A protein that binds this site on the invasion associated locus B family protein of Bradyrhizobium has to reconcile two kinds of chemistry. Nonpolar side chains on several strands and a neighboring helix offer surface to bury, but they lie among charged groups that are costly to strip of water. The binder is a 63-residue, two-helix miniprotein. All structures and outcomes here are computed, with binding predicted from a model of the interface and never measured.

Target sequence: MKVTLSLPMTRLTLLCTVLMVLAHGSGRTETPRPDGPRPSMMNCASGVSPEQRRRCDEEAFRQVESGSQSTQLEGGWRLVRSRDPEGGSDAISAMHVVDSSESDPRLAGLSLQCGRDGIDVALIVLEPLARSERPTVALAAGGKRAEFEASVVQGGAALRLPANASKLVAGDWQSTAELSVEIATKPNAILGVVPISGLSTALSYLSQNCHVK

Starting binder sequence: MKEFSKKASLYLTAFDYKEVKKDRKKQFKKRIIKNPKKAKKYEKLLEEFKEHIVAQLKKYKKR

This is the structural model for those sequences.
Amino acid sequence: MKVTLSLPMTRLTLLCTVLMVLAHGSGRTETPRPDGPRPSMMNCASGVSPEQRRRCDEEAFRQVESGSQSTQLEGGWRLVRSRDPEGGSDAISAMHVVDSSESDPRLAGLSLQCGRDGIDVALIVLEPLARSERPTVALAAGGKRAEFEASVVQGGAALRLPANASKLVAGDWQSTAELSVEIATKPNAILGVVPISGLSTALSYLSQNCHVK
Amino acid sequence: MKEFSKKASLYLTAFDYKEVKKDRKKQFKKRIIKNPKKAKKYEKLLEEFKEHIVAQLKKYKKR
Repeated sequence: MKVTLSLPMTRLTLLCTVLMVLAHGSGRTETPRPDGPRPSMMNCASGVSPEQRRRCDEEAFRQVESGSQSTQLEGGWRLVRSRDPEGGSDAISAMHVVDSSESDPRLAGLSLQCGRDGIDVALIVLEPLARSERPTVALAAGGKRAEFEASVVQGGAALRLPANASKLVAGDWQSTAELSVEIATKPNAILGVVPISGLSTALSYLSQNCHVK
Repeated sequence: MKEFSKKASLYLTAFDYKEVKKDRKKQFKKRIIKNPKKAKKYEKLLEEFKEHIVAQLKKYKKR
């Protein structure tokens, strides 16, 4: 009498085959053979293949990285310094990324810079907005909510708040753990959360690098 | 007062993208099971943003 033990082994075999196919999903990569670490970086002319374009974009970011430095601060803040490629003074910001688990993917983070009239406050967005837009930005911290009309800067990637937002940064936000963000955009608003614990330390370091007189 | 050139400010924005990409990669590895649609949308947004930033950098480089 042959027994039905083969049924369990058949299911086990099928599972292994499925796993091999899924692990072989890296096979779609065909083992990224390896154009090697840099074989095609020299050819970044327009009209390249999508793969070469990706490598060219990576090289462009490496050039930015070579001109930029960052220091991690308390609470996940980063102090970012970037050389002016035209020989001017270094640009300096304090940056904090969003809480990705609580935020719309389009919101990247909060950036603070030295400004003429105090700290410039900007939100970084991954979906660039048109320069003509003036989205309303609502920010809430510590149970207080404020609204601002933002301007679109940095080629659409940043929403700069008006100067009166620096009062909140210099005051109420420094005792708060989270900043709630709402950006009025179409078709739907961008909602998110930025952790801001450690803001006072970040501002102290930023201010030491500002020569605002 | 110190005003940053447009090129230097763009460098800061490009560097912010890099930091956001690093941080999100860490967090999405921990969260990919909970919200795979969000993770996929975020990857698309990062790729499109990278292309946008490169286009902006090329504008100032052609000077």

Each variant is compared with its parent, the best design up to that point. Mutated residues belong to the binder, and the partners they touch belong to the target.

## Variant 1

Y17M/E19D alters the first helix, where Tyr17 rests against Phe61 and Glu19 forms a salt bridge with Arg78. The pair is computed to be unfavorable, and the starting design remains the parent. The model cannot place the variant reliably. Losing an aromatic ring or shortening the acid's reach could each be responsible.

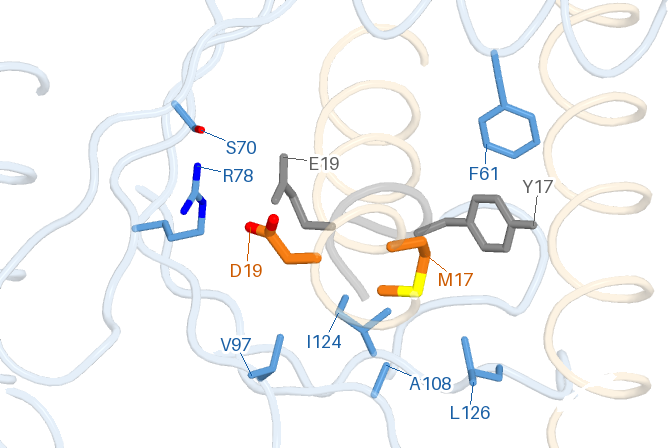
Y17M/E19D near target Phe61 and Arg78, with old side chains gray, new ones orange and target residues blue. Each close-up shows one of several predicted models, with close polar atoms joined by dashes; a bond that most other predictions lack is treated as absent in the text.

## Variant 2

M1L/E3Q changes two N-terminal residues that contact Arg116, Glu3 through a salt bridge. It is predicted to be harmless but no better, and is not kept. Both new residues only graze Ser89, suggesting that this salt bridge contributes little here.

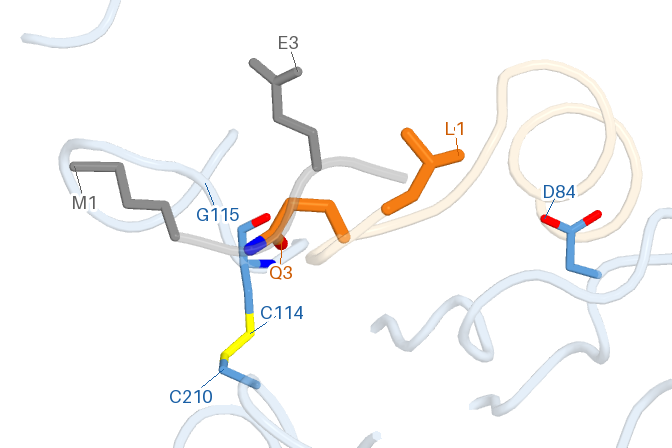
M1L/E3Q near target Asp84, Cys114 and Gly115, with the old binder overlaid on the new pose.

## Variant 3

In D23F/V54Q, the outgoing Asp23 touches Val97, and Val54, in the second helix, touches Asp57. The variant scores below the parent. Phe23 still meets Val97, while Gln54 hydrogen-bonds to the Asp57 backbone and reaches Phe61. Binder Ser5 loses its hydrogen bond to Asp84, but the contacts offer no clear explanation.

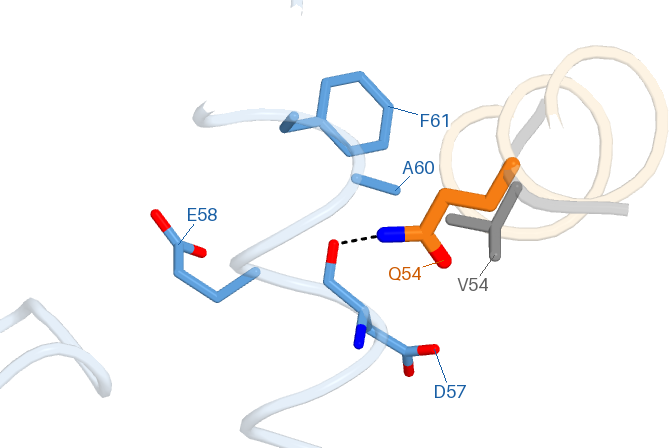
V54Q beside target Asp57, Ala60 and Phe61.

## Variant 4

F4L/F49M/H52Y replaces three rings. Phe4 lies against Asp90 and Ala91, and Phe49 against Val125, Leu126 and Ala157; His52 touches Pro128 and hydrogen-bonds to the Gly155 backbone. The combination comes out behind in the prediction. Leu4 keeps only Ala91, Met49 shifts from Val125 toward Glu127 and Pro128, and Tyr52 preserves the hydrogen bond. Looser nonpolar packing at position 4 or 49 is a plausible cause.

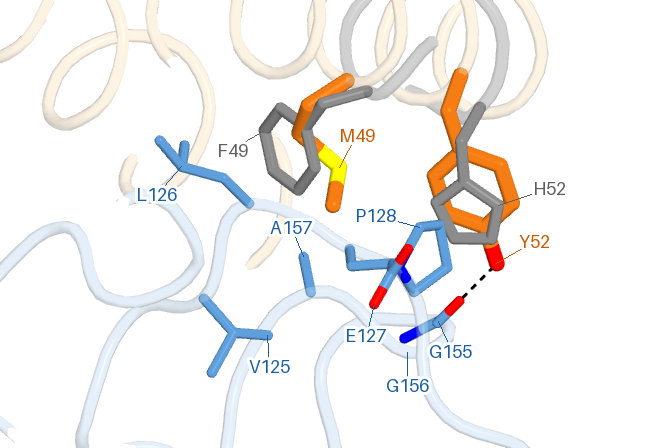
F49M/H52Y among target Leu126, Pro128, Gly155 and Ala157.

## Variant 5

K18P/E19D/Q56I affects the Lys18 salt bridge to Glu65, the Glu19 salt bridge to Arg78 and the Gln56 contact with Gly155. It is predicted to be very harmful, and no dependable binding geometry emerges. Proline lacks the amide hydrogen that a helix needs, making it a likely culprit, although E19D also appears in the unfavorable variant 1.

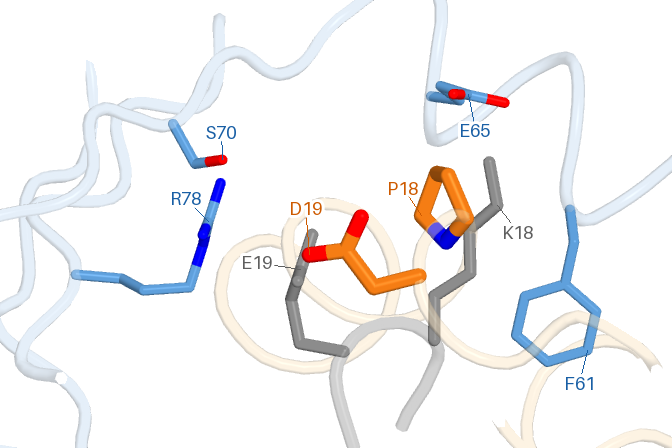
K18P/E19D near target Glu65 and Arg78, with the variant overlaid on the earlier design's pose.

## Variant 6

V20A/F49M shrinks Val20, which contacts Ala108, and replaces the Phe49 ring next to Val125, Leu126 and Ala157. This pair scores below the parent, and its position on the target is uncertain. Both mutations remove nonpolar bulk, which may leave the strands poorly covered.

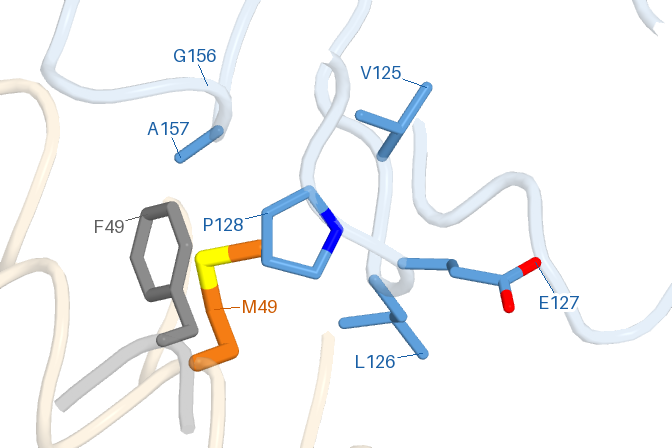
F49M beside target Val125, Leu126 and Ala157.

## Variant 7

S5G/R31K changes two loop residues: Ser5 hydrogen-bonds to Asp84, and Arg31 has no persistent partner. The prediction is essentially unchanged, so the parent stays. Neither new residue holds a target contact, implying that the Ser5 hydrogen bond is dispensable.

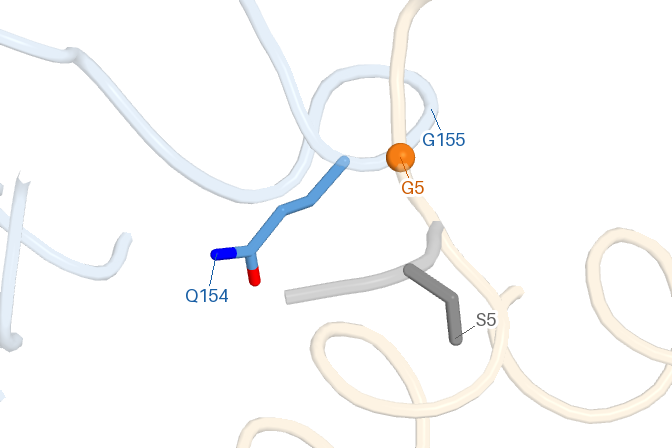
S5G near target Gln154 and Gly155, with the old binder overlaid on the new pose.

## Variant 8

A8G/D23W/I53R replaces Ala8, which touches Asp84; Asp23, which touches Val97; and Ile53, which brushes Phe61. The set is computed to be strongly unfavorable, leaving no trustworthy model of the complex. Glycine may loosen the first helix, tryptophan may crowd its site, and arginine brings charge toward a nonpolar ring. These effects cannot be separated.

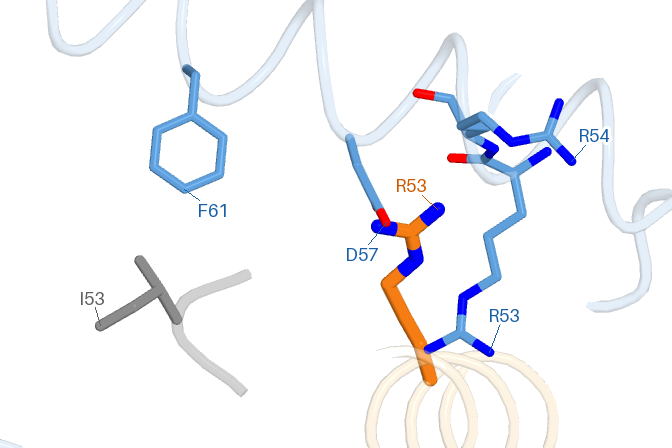
I53R near target Arg54, Asp57 and Phe61, with the variant overlaid on the earlier design's pose.

## Variant 9

K7R/F15M/D16Y falls within the first helix. Lys7 touches Pro85 and pairs with Glu86, Phe15 covers Ser68 through Ser70 and Val80, and Asp16 sits against Met95. The variant comes out far ahead in the prediction and becomes the parent.

Tyr16 now spans Met95, Ala108, Gly109 and Ile124 and hydrogen-bonds to the Leu110 backbone. Met15 settles against Ser68 and Met95, and Arg7 pairs with Asp84, while binder Lys18 loses its salt bridge to Glu65. Tyrosine probably suits this nonpolar patch better than aspartate because it buries a ring while still offering a hydrogen bond. No variant isolates that contribution, however.

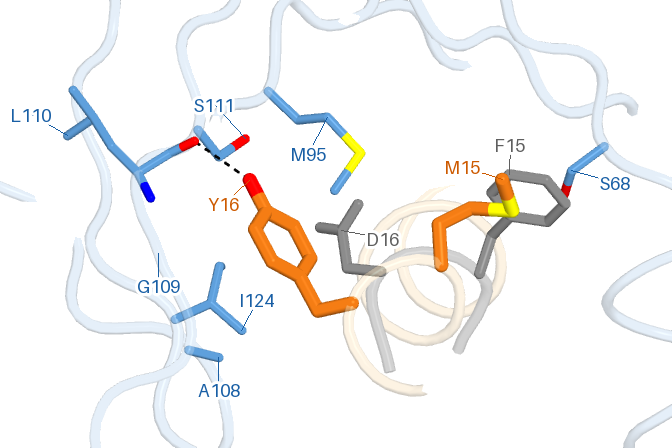
F15M/D16Y among target Ser68, Met95, Ala108, Leu110 and Ile124.

## Variant 10

K2E/R31K reverses the charge of Lys2, which lies close to the similarly charged Arg116, and swaps Arg31, which skims Ser101. The variant scores level with the parent and is set aside. Neither replacement finds a lasting partner, so removing the repulsion appears insufficient for a gain.

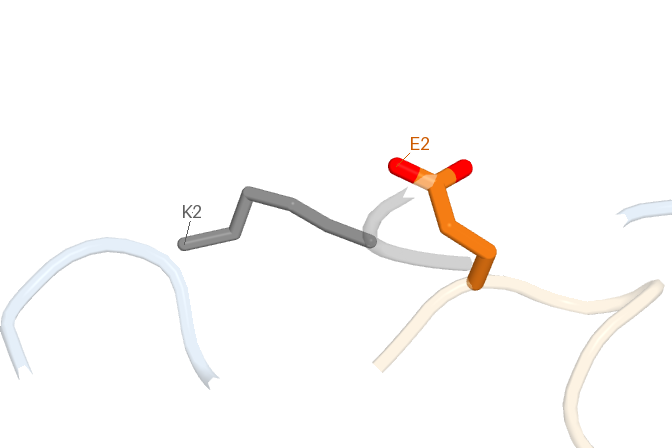
K2E with the old binder overlaid on the new pose and no target residue close enough to draw.

## Variant 11

R7L/A14V replaces Arg7, which pairs with Asp84 and lies along Pro85 and Glu86, and enlarges Ala14 beside Phe61. The pair is computed to be neutral and is not carried forward. Leu7 retains Pro85 and Glu86, Val14 adds Val64, and binder Lys18 regains Glu65. Position 7 apparently needs no charge, although the gains elsewhere could mask a loss.

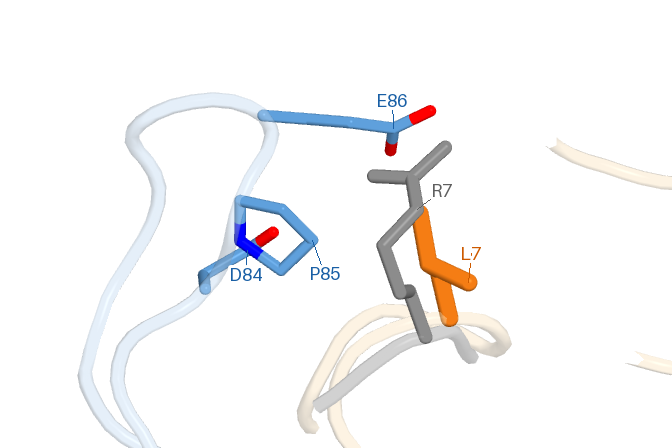
R7L beside target Asp84, Pro85 and Glu86.

## Variant 12

K2W/H52N removes Lys2 from the vicinity of Arg116 and replaces His52, which contacts Pro128 and the Gly155 backbone. Together the mutations are predicted to be helpful, giving a new parent. Asn52 preserves both interactions with a smaller side chain, while Trp2 only brushes Cys114. Binder Ser9 gains a hydrogen bond to Gln154, and binder Leu45 reaches Glu127. The mutated residues' own contacts do not explain the gain, which may reflect a small repositioning.

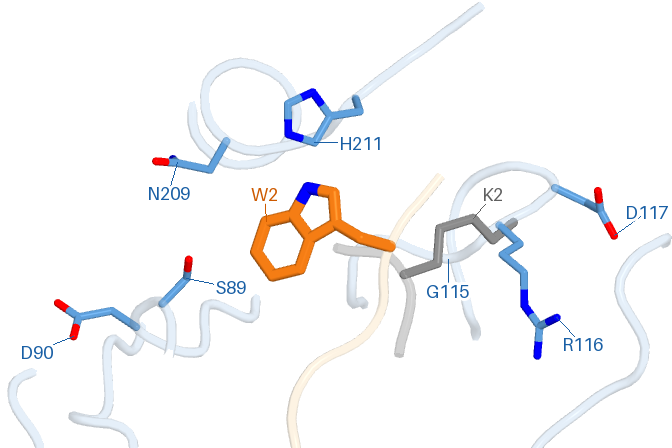
K2W near target Asp90, Gly115 and Arg116.

## Variant 13

F49L/I53F moves a ring along the second helix. In the parent, Phe49 contacts Ile124, Leu126 and Ala157, and Ile53 contacts Phe61. The variant scores far below the parent, and the model finds no convincing placement. Leu49 may underfill its site, or Phe53 may crowd Phe61. Every replacement tried at either position accompanies a predicted loss, though always alongside other mutations.

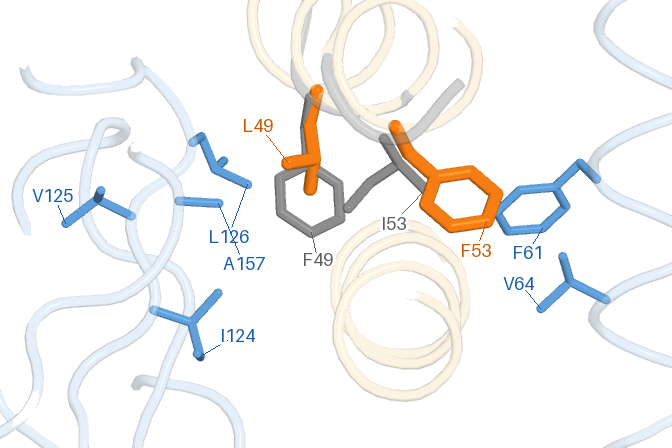
F49L/I53F among target Phe61, Val64, Ile124 and Leu126.

## Variant 14

L10V/Q27R changes Leu10, which rests on Gln154, and Gln27, which hydrogen-bonds to Ser100. In the prediction it comes out far behind. Arg27 forms a salt bridge with Asp99, but Val10 scarcely reaches Gln154, and binder Ser9 loses its bond to that residue. Valine's shorter reach and lower helix propensity may outweigh an exposed ion pair.

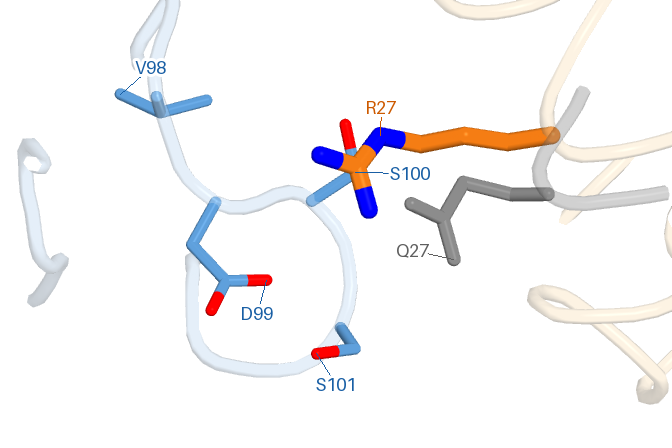
Q27R beside target Asp99, Ser100 and Ser101.

## Variant 15

R7Y/R24I replaces Arg7, now touching Pro85 and Glu86 without a salt bridge, and Arg24, which contacts Pro105 and hydrogen-bonds to its backbone. The pair is computed to be favorable and is kept. Tyr7 retains both partners, while Ile24 only grazes Ser100. Binder Trp2 gains Ala158, and binder Glu3 bonds to the Arg116 backbone. A ring against proline and a better-seated N-terminus could account for the result, but neither mutation is tested alone.

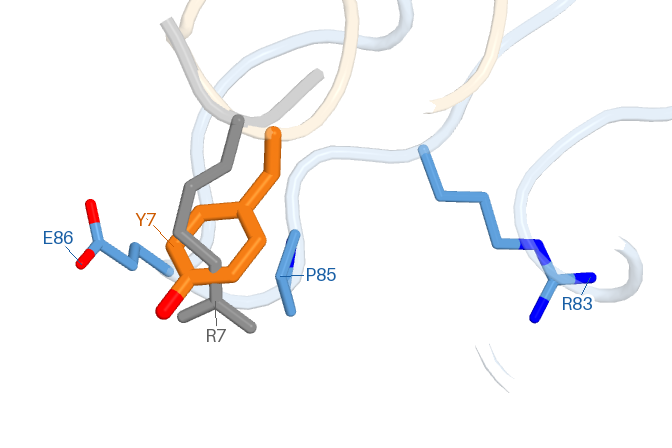
R7Y beside target Arg83, Pro85 and Glu86.

## The final design

Variant 15 is the best overall and is predicted to bind far better than the start, with a confidently modelled interface. It carries K2W/K7Y/F15M/D16Y/R24I/H52N.

Final binder sequence: MWEFSKYASLYLTAMYYKEVKKDIKKQFKKRIIKNPKKAKKYEKLLEEFKENIVAQLKKYKKR

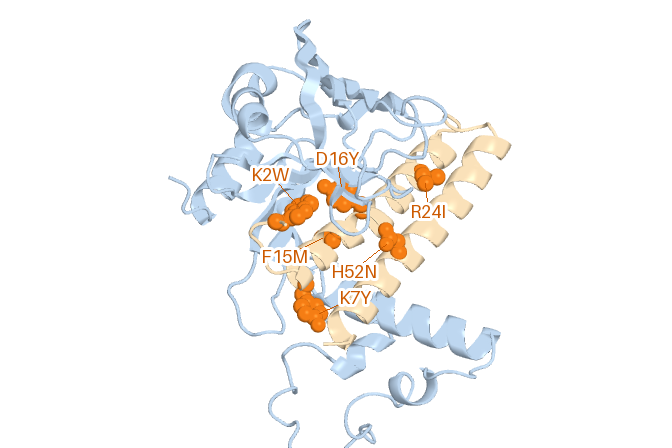
The final complex, with the target pale blue, the binder pale orange and side chains differing from the start shown as orange spheres.

## What the target asks of a binder

The predictions favor nonpolar coverage of the target's strands. Binder Tyr16 lies over Met95, Ala108 and Ile124, with hydrogen bonds to the Leu110 and Ser111 backbones, and is flanked by binder Leu12, Met15 and Val20. Binder Phe49 covers Ile124 through Leu126, while binder Tyr17 and Ile53 meet Phe61 on the target's helix.

At the edges, the favored design places binder Trp2 against Ala122, Val153 and Ala158, and binder Tyr7 against Pro85. It keeps binder Glu19 paired with Arg78 and uses a compact amide, binder Asn52, to bond to the Gly155 backbone.

The predictions disfavor variants with proline or glycine in the first helix, smaller side chains at binder positions 10, 19, 20 or 49, aromatics at 23, or arginine or phenylalanine at 53. Because every mutation comes with others, these assignments remain inferences. Peripheral salt bridges appear to be an unreliable guide, since some are lost without a predicted penalty and a new one does not ensure a gain.